# Designing a minibinder against a TetR/AcrR family regulator

The target is a TetR/AcrR family transcriptional regulator from Sphingomonadaceae, and the binder is an 85-residue miniprotein.

Target sequence: MKAASCRSWPDSYLIIYIIKLSDGVACVKRRVMGTAKTRLYGGQSQEARVAERREKLMQAAAKLYGQAGTTGVSVTAICAEAGLTPRYFYESFASREELLLAVFAEVCEHLVADVTAAIDARAPADSALTAFFALLAEHPDLARVFLVETDHHDPEMLKVGRAMLARLAALIAPEVTLPLARVGAMGAVLRIARFWIEGDYAEPVAEVSALARRFVDAAR

Starting binder: GPLLTEDDENRIFDEIMRQLKERYEEDDDDDDDDDDDDEEMDELMTKQAPRIEEILREARRRGLSPSEAYDLALRAHEEALAAAQ

The site centres on target residues T71–T76 and T85–E97, a mix of helices and loops. The binder faces it with two helices joined by an acidic loop. All structures and binding outcomes here are computed predictions, and none has been measured. Each step mutates the baseline, meaning the best binder so far.

## Helix 1 and the acidic loop

Step 1 is D14E+D29N. Binder D14 hydrogen-bonds to target Y90 and packs against Y90 and S95, while loop residue D29 has no lasting contact. Predicted binding falls sharply. No reliable complex emerges. Glutamate keeps the charge but reaches farther, which may spoil the fit beside target Y90.

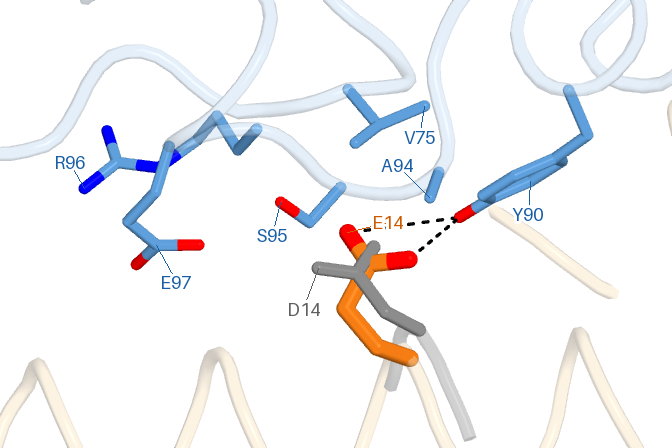
D14E near target Y90, S95, R96 and E97, with the old side chain gray, the new one orange and target residues blue. Only one of the repeated predictions is pictured each time, with dashes for its possible hydrogen bonds; the text counts only contacts that most of the models share.

Step 2 is D29A+M41L. Binder D29 stays clear of the target, and M41 in helix 2 rests on target R87. With these mutations, binding is predicted to go up, and they become the baseline. The pose shifts: binder L41 still rests on target R87, A29 touches nothing steadily, and K21 leaves target Y90. Leucine may suit the arginine's aliphatic stem, though the loop's reduced charge could also matter.

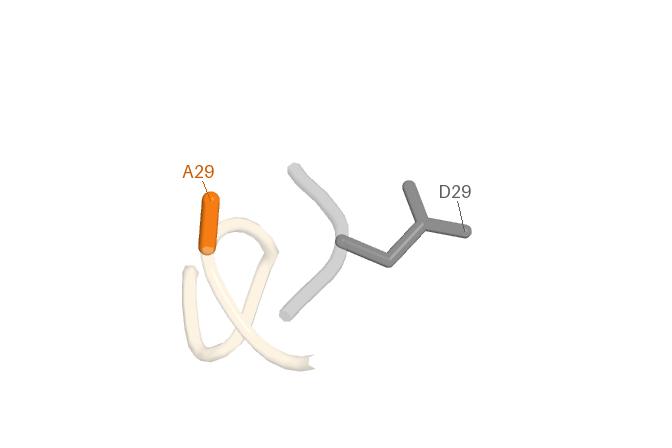
D29A, with the old binder laid onto the new pose and no target residue close enough to draw.

Step 3 is M17K+D34N+D42Q. Binder M17 packs on target Y90, and D34 grazes target Q46 and R49. Binder D42 hydrogen-bonds to target T85 and forms a salt bridge with R87. The predicted outcome is a large loss of binding, with no dependable pose. Glutamine cannot keep the salt bridge, and lysine puts a charge in a nonpolar contact. Either could be responsible.

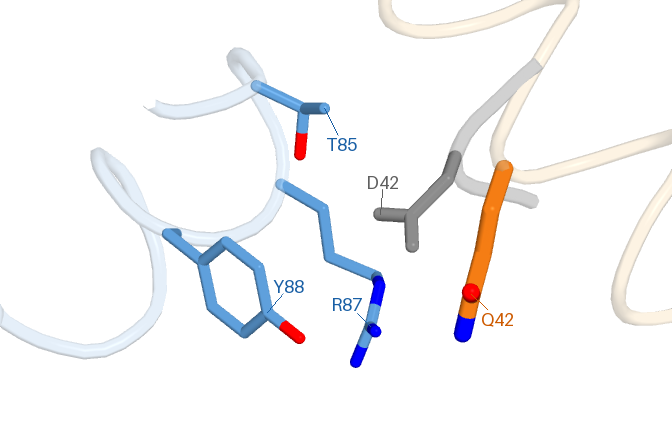
D42Q near target T85, R87 and Y88, with the variant laid onto the earlier pose.

## The face around target V75 and Y90

Step 4 is N10H+D14I+D34Y. Binder N10 hydrogen-bonds to target R96 and E97, D14 bonds to target Y90, and D34 skims target Q46 and R49. The variant's affinity is estimated to be lower than the baseline's. It docks differently, with binder H10 bonding to target E98, I14 against target S92, and Y34 free. Losing the original hydrogen bonds may let helix 1 move.

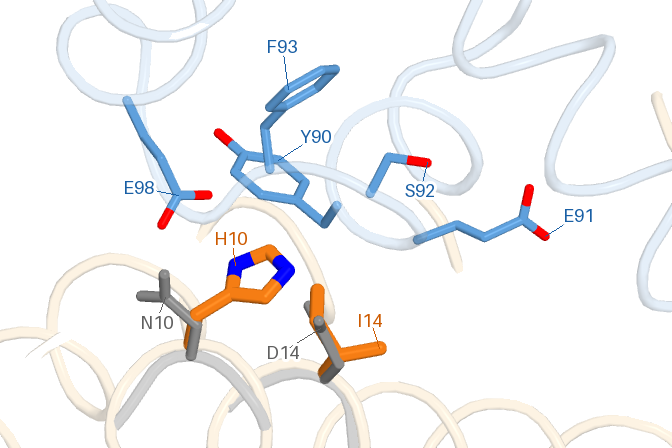
D14I+N10H near target Y90, S92 and E98, with the old binder laid onto the new pose.

Step 5 is M17W+E53N. Binder M17 lies on target Y90, while E53 in helix 2 hydrogen-bonds to target T76 and the backbone of V75 and T76. Predicted recognition of the target is far poorer. In a different pose, binder W17 covers target V75, P86 and Y90, and N53 bonds to target R87. Tryptophan may be too bulky for the original arrangement, or asparagine too short to hold it.

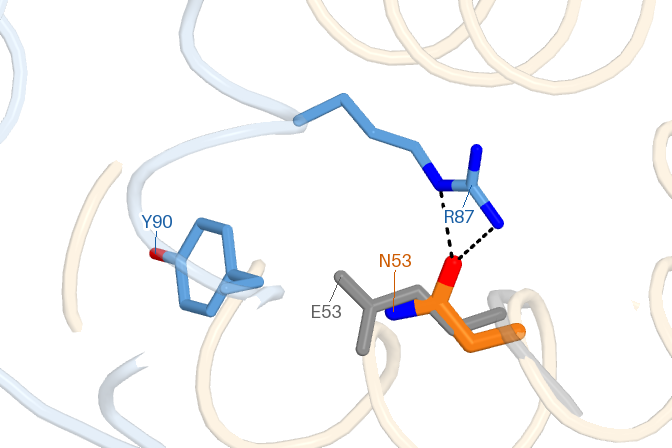
E53N near target R87 and Y90, with the old binder laid onto the new pose.

Step 6 is N10R+M17L+M45I. Binder N10 bonds to target R96 and E97, M17 contacts target Y90, and M45 spans target P86, R87 and Y90. Modelled binding drops steeply, and no convincing pose remains. Arginine may be repelled by target R96, and branched side chains may fit less well than the flexible methionines.

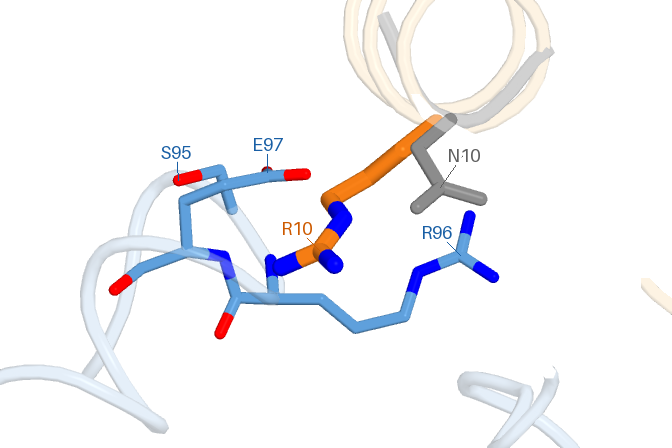
N10R near target S95, R96 and E97, with the variant laid onto the earlier pose.

Step 7 is F13Y+L41M+P50H. Binder F13 packs on target V75 and Y90, L41 on target R87, and P50 brushes target T76. If these mutations are made, binding is expected to go down. Binder H50 now packs on target T76 and K21 regains Y90, but Y13 keeps only V75 and M41 hardly reaches R87. Binder D42 and M45 also lose some packing, suggesting that helix 2 sits less snugly.

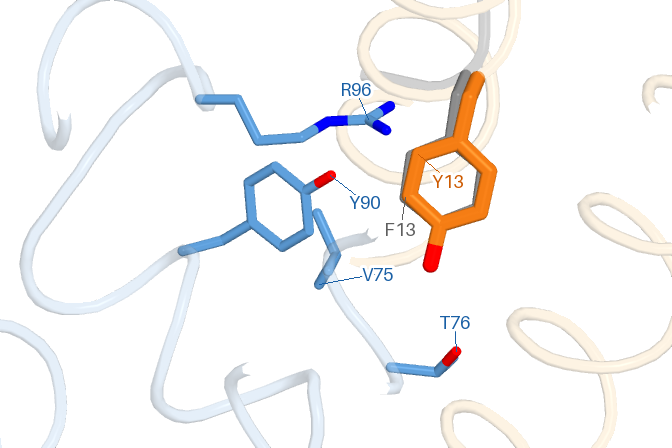
F13Y near target V75, T76, Y90 and R96.

## Helix 1 from target G72 to R87

Step 8 is N10F+R18M+E54R. Binder N10 bonds to target R96 and E97, whereas R18 and E54 have no stable partner. The computed outcome is a gain in binding, and all three mutations carry forward. Binder F10 lies against target G72, S74 and R96, M18 reaches target Y90, and R54 stays free. Binder D7 gains a salt bridge to target R96, D14 bonds to its backbone, and K21 returns to target Y90, although E6 and E53 lose bonds to the target backbone. Broader nonpolar packing along helix 1 plausibly explains the gain.

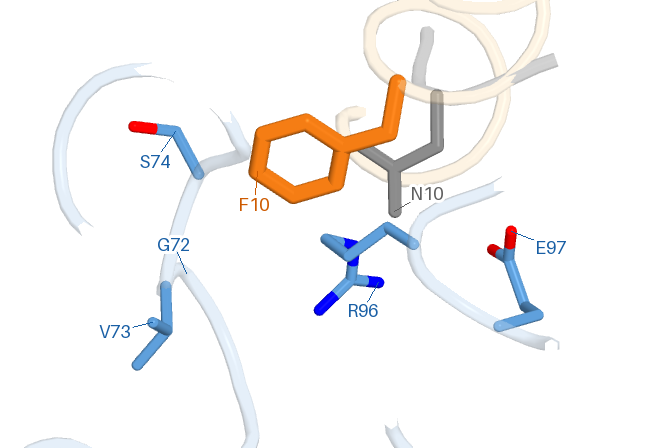
N10F near target G72, V73, S74, R96 and E97.

Step 9 is F13L+M45W+T46V. Binder F13 sits on target V75, M45 on target P86, R87 and Y90, and T46 just touches target T85 and P86. Affinity is estimated to be far below the baseline's. The complex cannot be modelled with confidence. Tryptophan may crowd helix 2, or leucine may cover target V75 poorly.

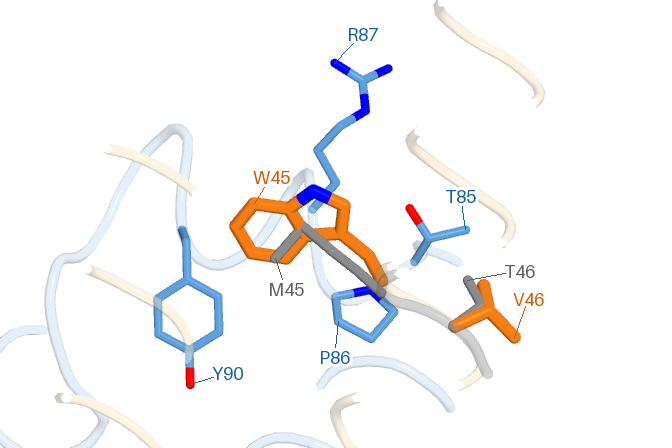
M45W+T46V near target T85, P86, R87 and Y90, with the variant laid onto the earlier pose.

Step 10 is F10N+M18R+L41M, which restores three starting residues. Binder F10 packs on target G72, S74 and R96, M18 on target Y90, and L41 on target R87. Predicted recognition is much poorer. As the pose shifts, binder N10 bonds to target R96, R18 leaves Y90, and M41 stays on R87. Contacts regained by binder E6 and D38 do not compensate. Since R54 and A29 remain, the earlier gains probably owe much to the nonpolar trio as a group.

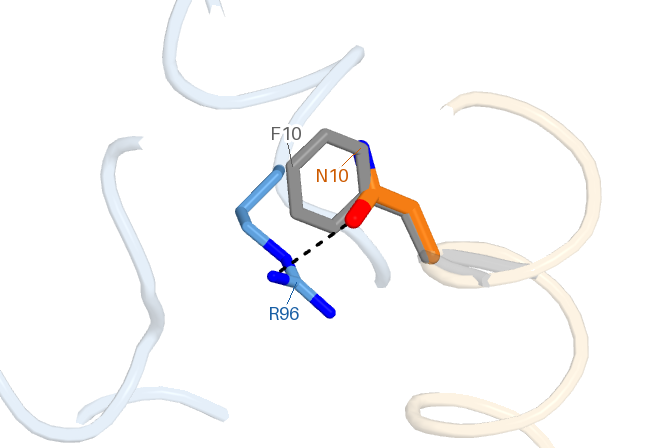
F10N beside target R96, with the old binder laid onto the new pose.

Step 11 is E6D+K21M. Binder E6 grazes target G72, and K21 leans on target Y90. Predicted binding goes down. In a shifted pose, binder D6 barely reaches target T71, while M21 contacts target R87 and Y90. Binder E53 regains a backbone bond, but D7 and D14 lose their polar links to target R96, which may outweigh the added packing.

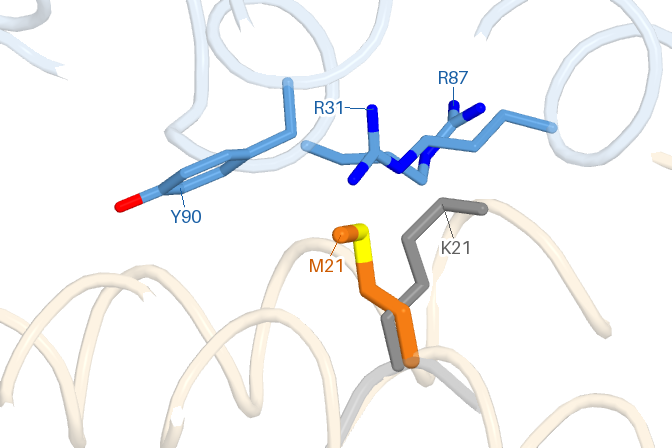
K21M near target R31, R87 and Y90, with the old binder laid onto the new pose.

## Helix 2 and its surroundings

Step 12 is D37V+P50A. Neither binder D37 in the loop nor P50 in helix 2 holds a steady contact. With this pair, binding is predicted to go up, making it the new baseline. Binder V37 only skims target R87 and Y88, and A50 remains free. Elsewhere, binder E6 bonds to the target G72 backbone again and F13 reaches target T76. The benefit looks indirect, perhaps because alanine supports a helix better than proline.

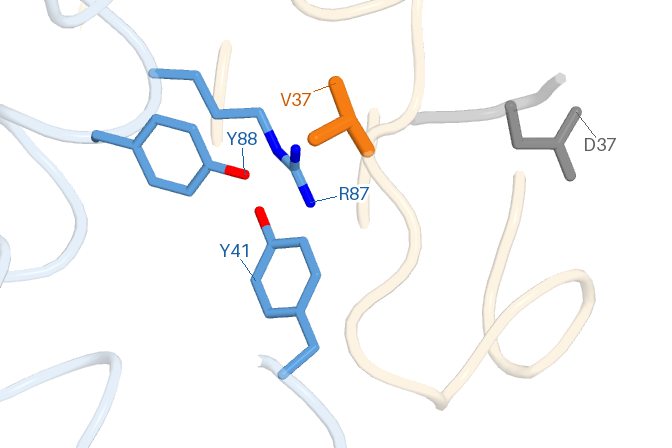
D37V near target Y41, R87 and Y88, with the old binder laid onto the new pose.

Step 13 is F10V+L41Y. Binder F10 covers target G72, V73, S74 and R96, and L41 rests on target R87. The predicted outcome is a loss of binding. The pose shifts, leaving binder V10 with only target R96 and Y41 on R87. Binder M45 regains target P86, but F13 loses T76. Valine is probably too small to replace the ring.

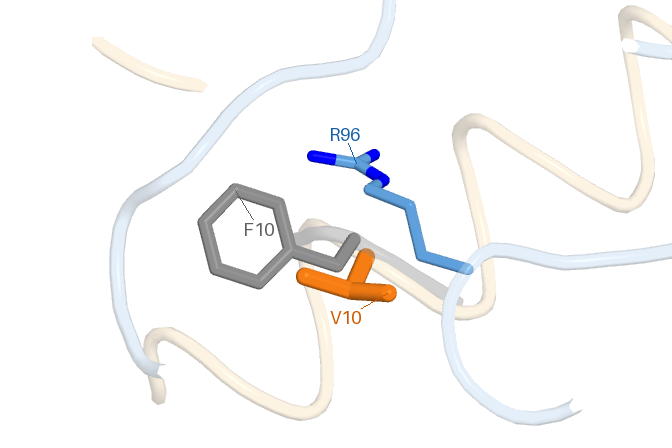
F10V beside target R96, with the old binder laid onto the new pose.

Step 14 is K21F+A49L. Binder K21 contacts target Y90, and A49 sits against target P86. Estimated affinity is far lower than the baseline's. Binder F21 spreads over target R87, Y90 and E91, and L49 stays on P86. However, the pose moves, breaking binder E6 from target G72, F13 from T76 and E53 from S74. The added bulk may lever the binder away from that edge.

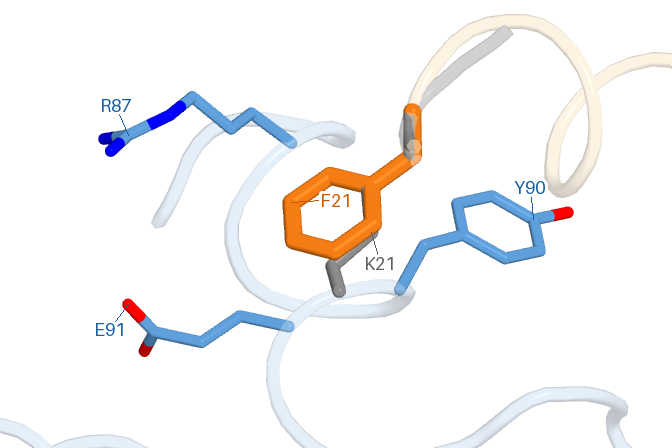
K21F near target R87, Y90 and E91, with the old binder laid onto the new pose.

## The target loops at G72 and S95

Step 15 is D14Q+D35E. Binder D14 bonds to target Y90 and the R96 backbone, while D35 packs on target Q46. Predicted recognition is far poorer. Binder Q14 keeps the backbone bond but loses target Y90, and E35 leaves Q46. Binder E6 also loses its bond to target G72, and R11 its salt bridge with E97. As in step 1, a longer side chain at 14 may misplace helix 1.

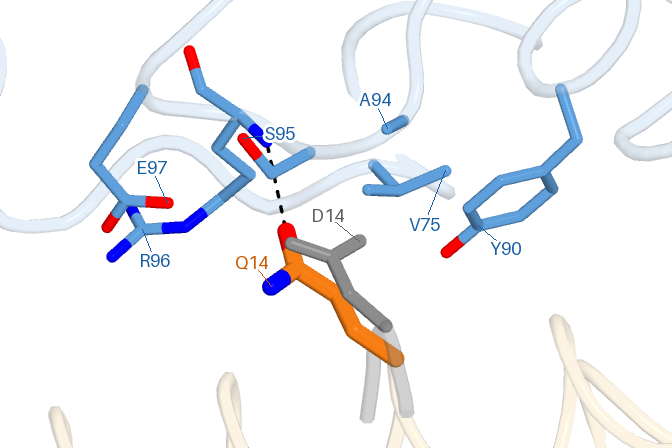
D14Q near target Y90, S95, R96 and E97.

Step 16 is F10M+D14I. Binder F10 packs on target G72–S74 and R96, and D14 links target Y90 to the R96 backbone. Computed binding falls sharply, with no trustworthy pose. Methionine lacks the flat ring and isoleucine's side chain cannot hydrogen-bond, so both contacts probably suffer.

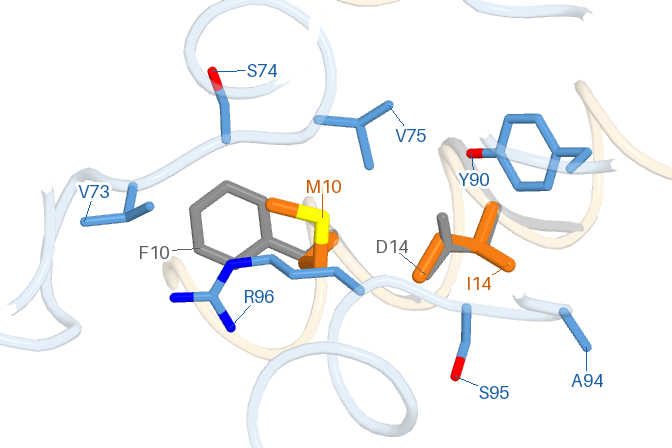
D14I+F10M near target V73, S74, Y90, S95 and R96, with the variant laid onto the earlier pose.

Step 17 is E6D+F10L. Binder E6 bonds to the target G72 backbone, and F10 covers target G72–S74 and R96. If both are changed, binding is expected to drop greatly. Binder D6 loses steady contact, and L10 keeps only target S74 and R96. Both side chains seem too short to reach target G72.

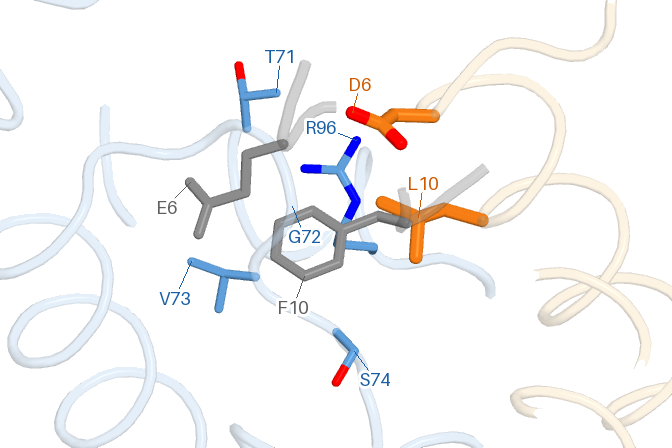
F10L+E6D near target T71, G72, V73, S74 and R96.

## What the target wants

The best design is the step 12 baseline, carrying N10F+R18M+D29A+D37V+M41L+P50A+E54R. It is predicted to bind far better than the start, through a confidently modelled interface.

Final binder: GPLLTEDDEFRIFDEIMMQLKERYEEDDADDDDDDDVDEELDELMTKQAARIERILREARRRGLSPSEAYDLALRAHEEALAAAQ

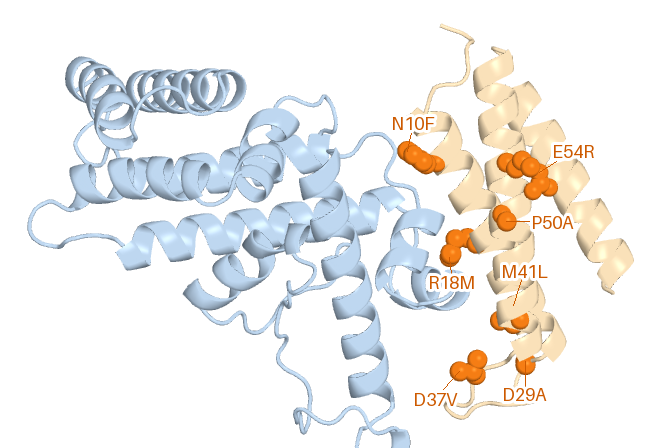
The final complex, with the target pale blue, the binder pale orange and side chains that differ from the start as orange spheres.

No mutation is tested alone, so each preference is an inference. On binder helix 1, the predictions favor phenylalanine at 10 against target G72–S74 and R96, and at 13 against target V75 and T76. Around target Y90 they favor flexible M17, M18 and K21, plus a short, hydrogen-bonding aspartate at 14. Binder E6 has the length to reach target G72, and R11 pairs with target E97.

On binder helix 2, they favor L41 and M45 along target R87, an acidic D42 for target R87 and T85, a small A49 against target P86, and E53 bonding to target S74 and T76. Alanine may be preferable to proline at 50.

The predictions argue against replacing binder D14, shortening E6, giving up the ring at 10, or adding bulk at 17, 21, 45 or 49. Extra local contact tends not to pay when it displaces the rest of the interface.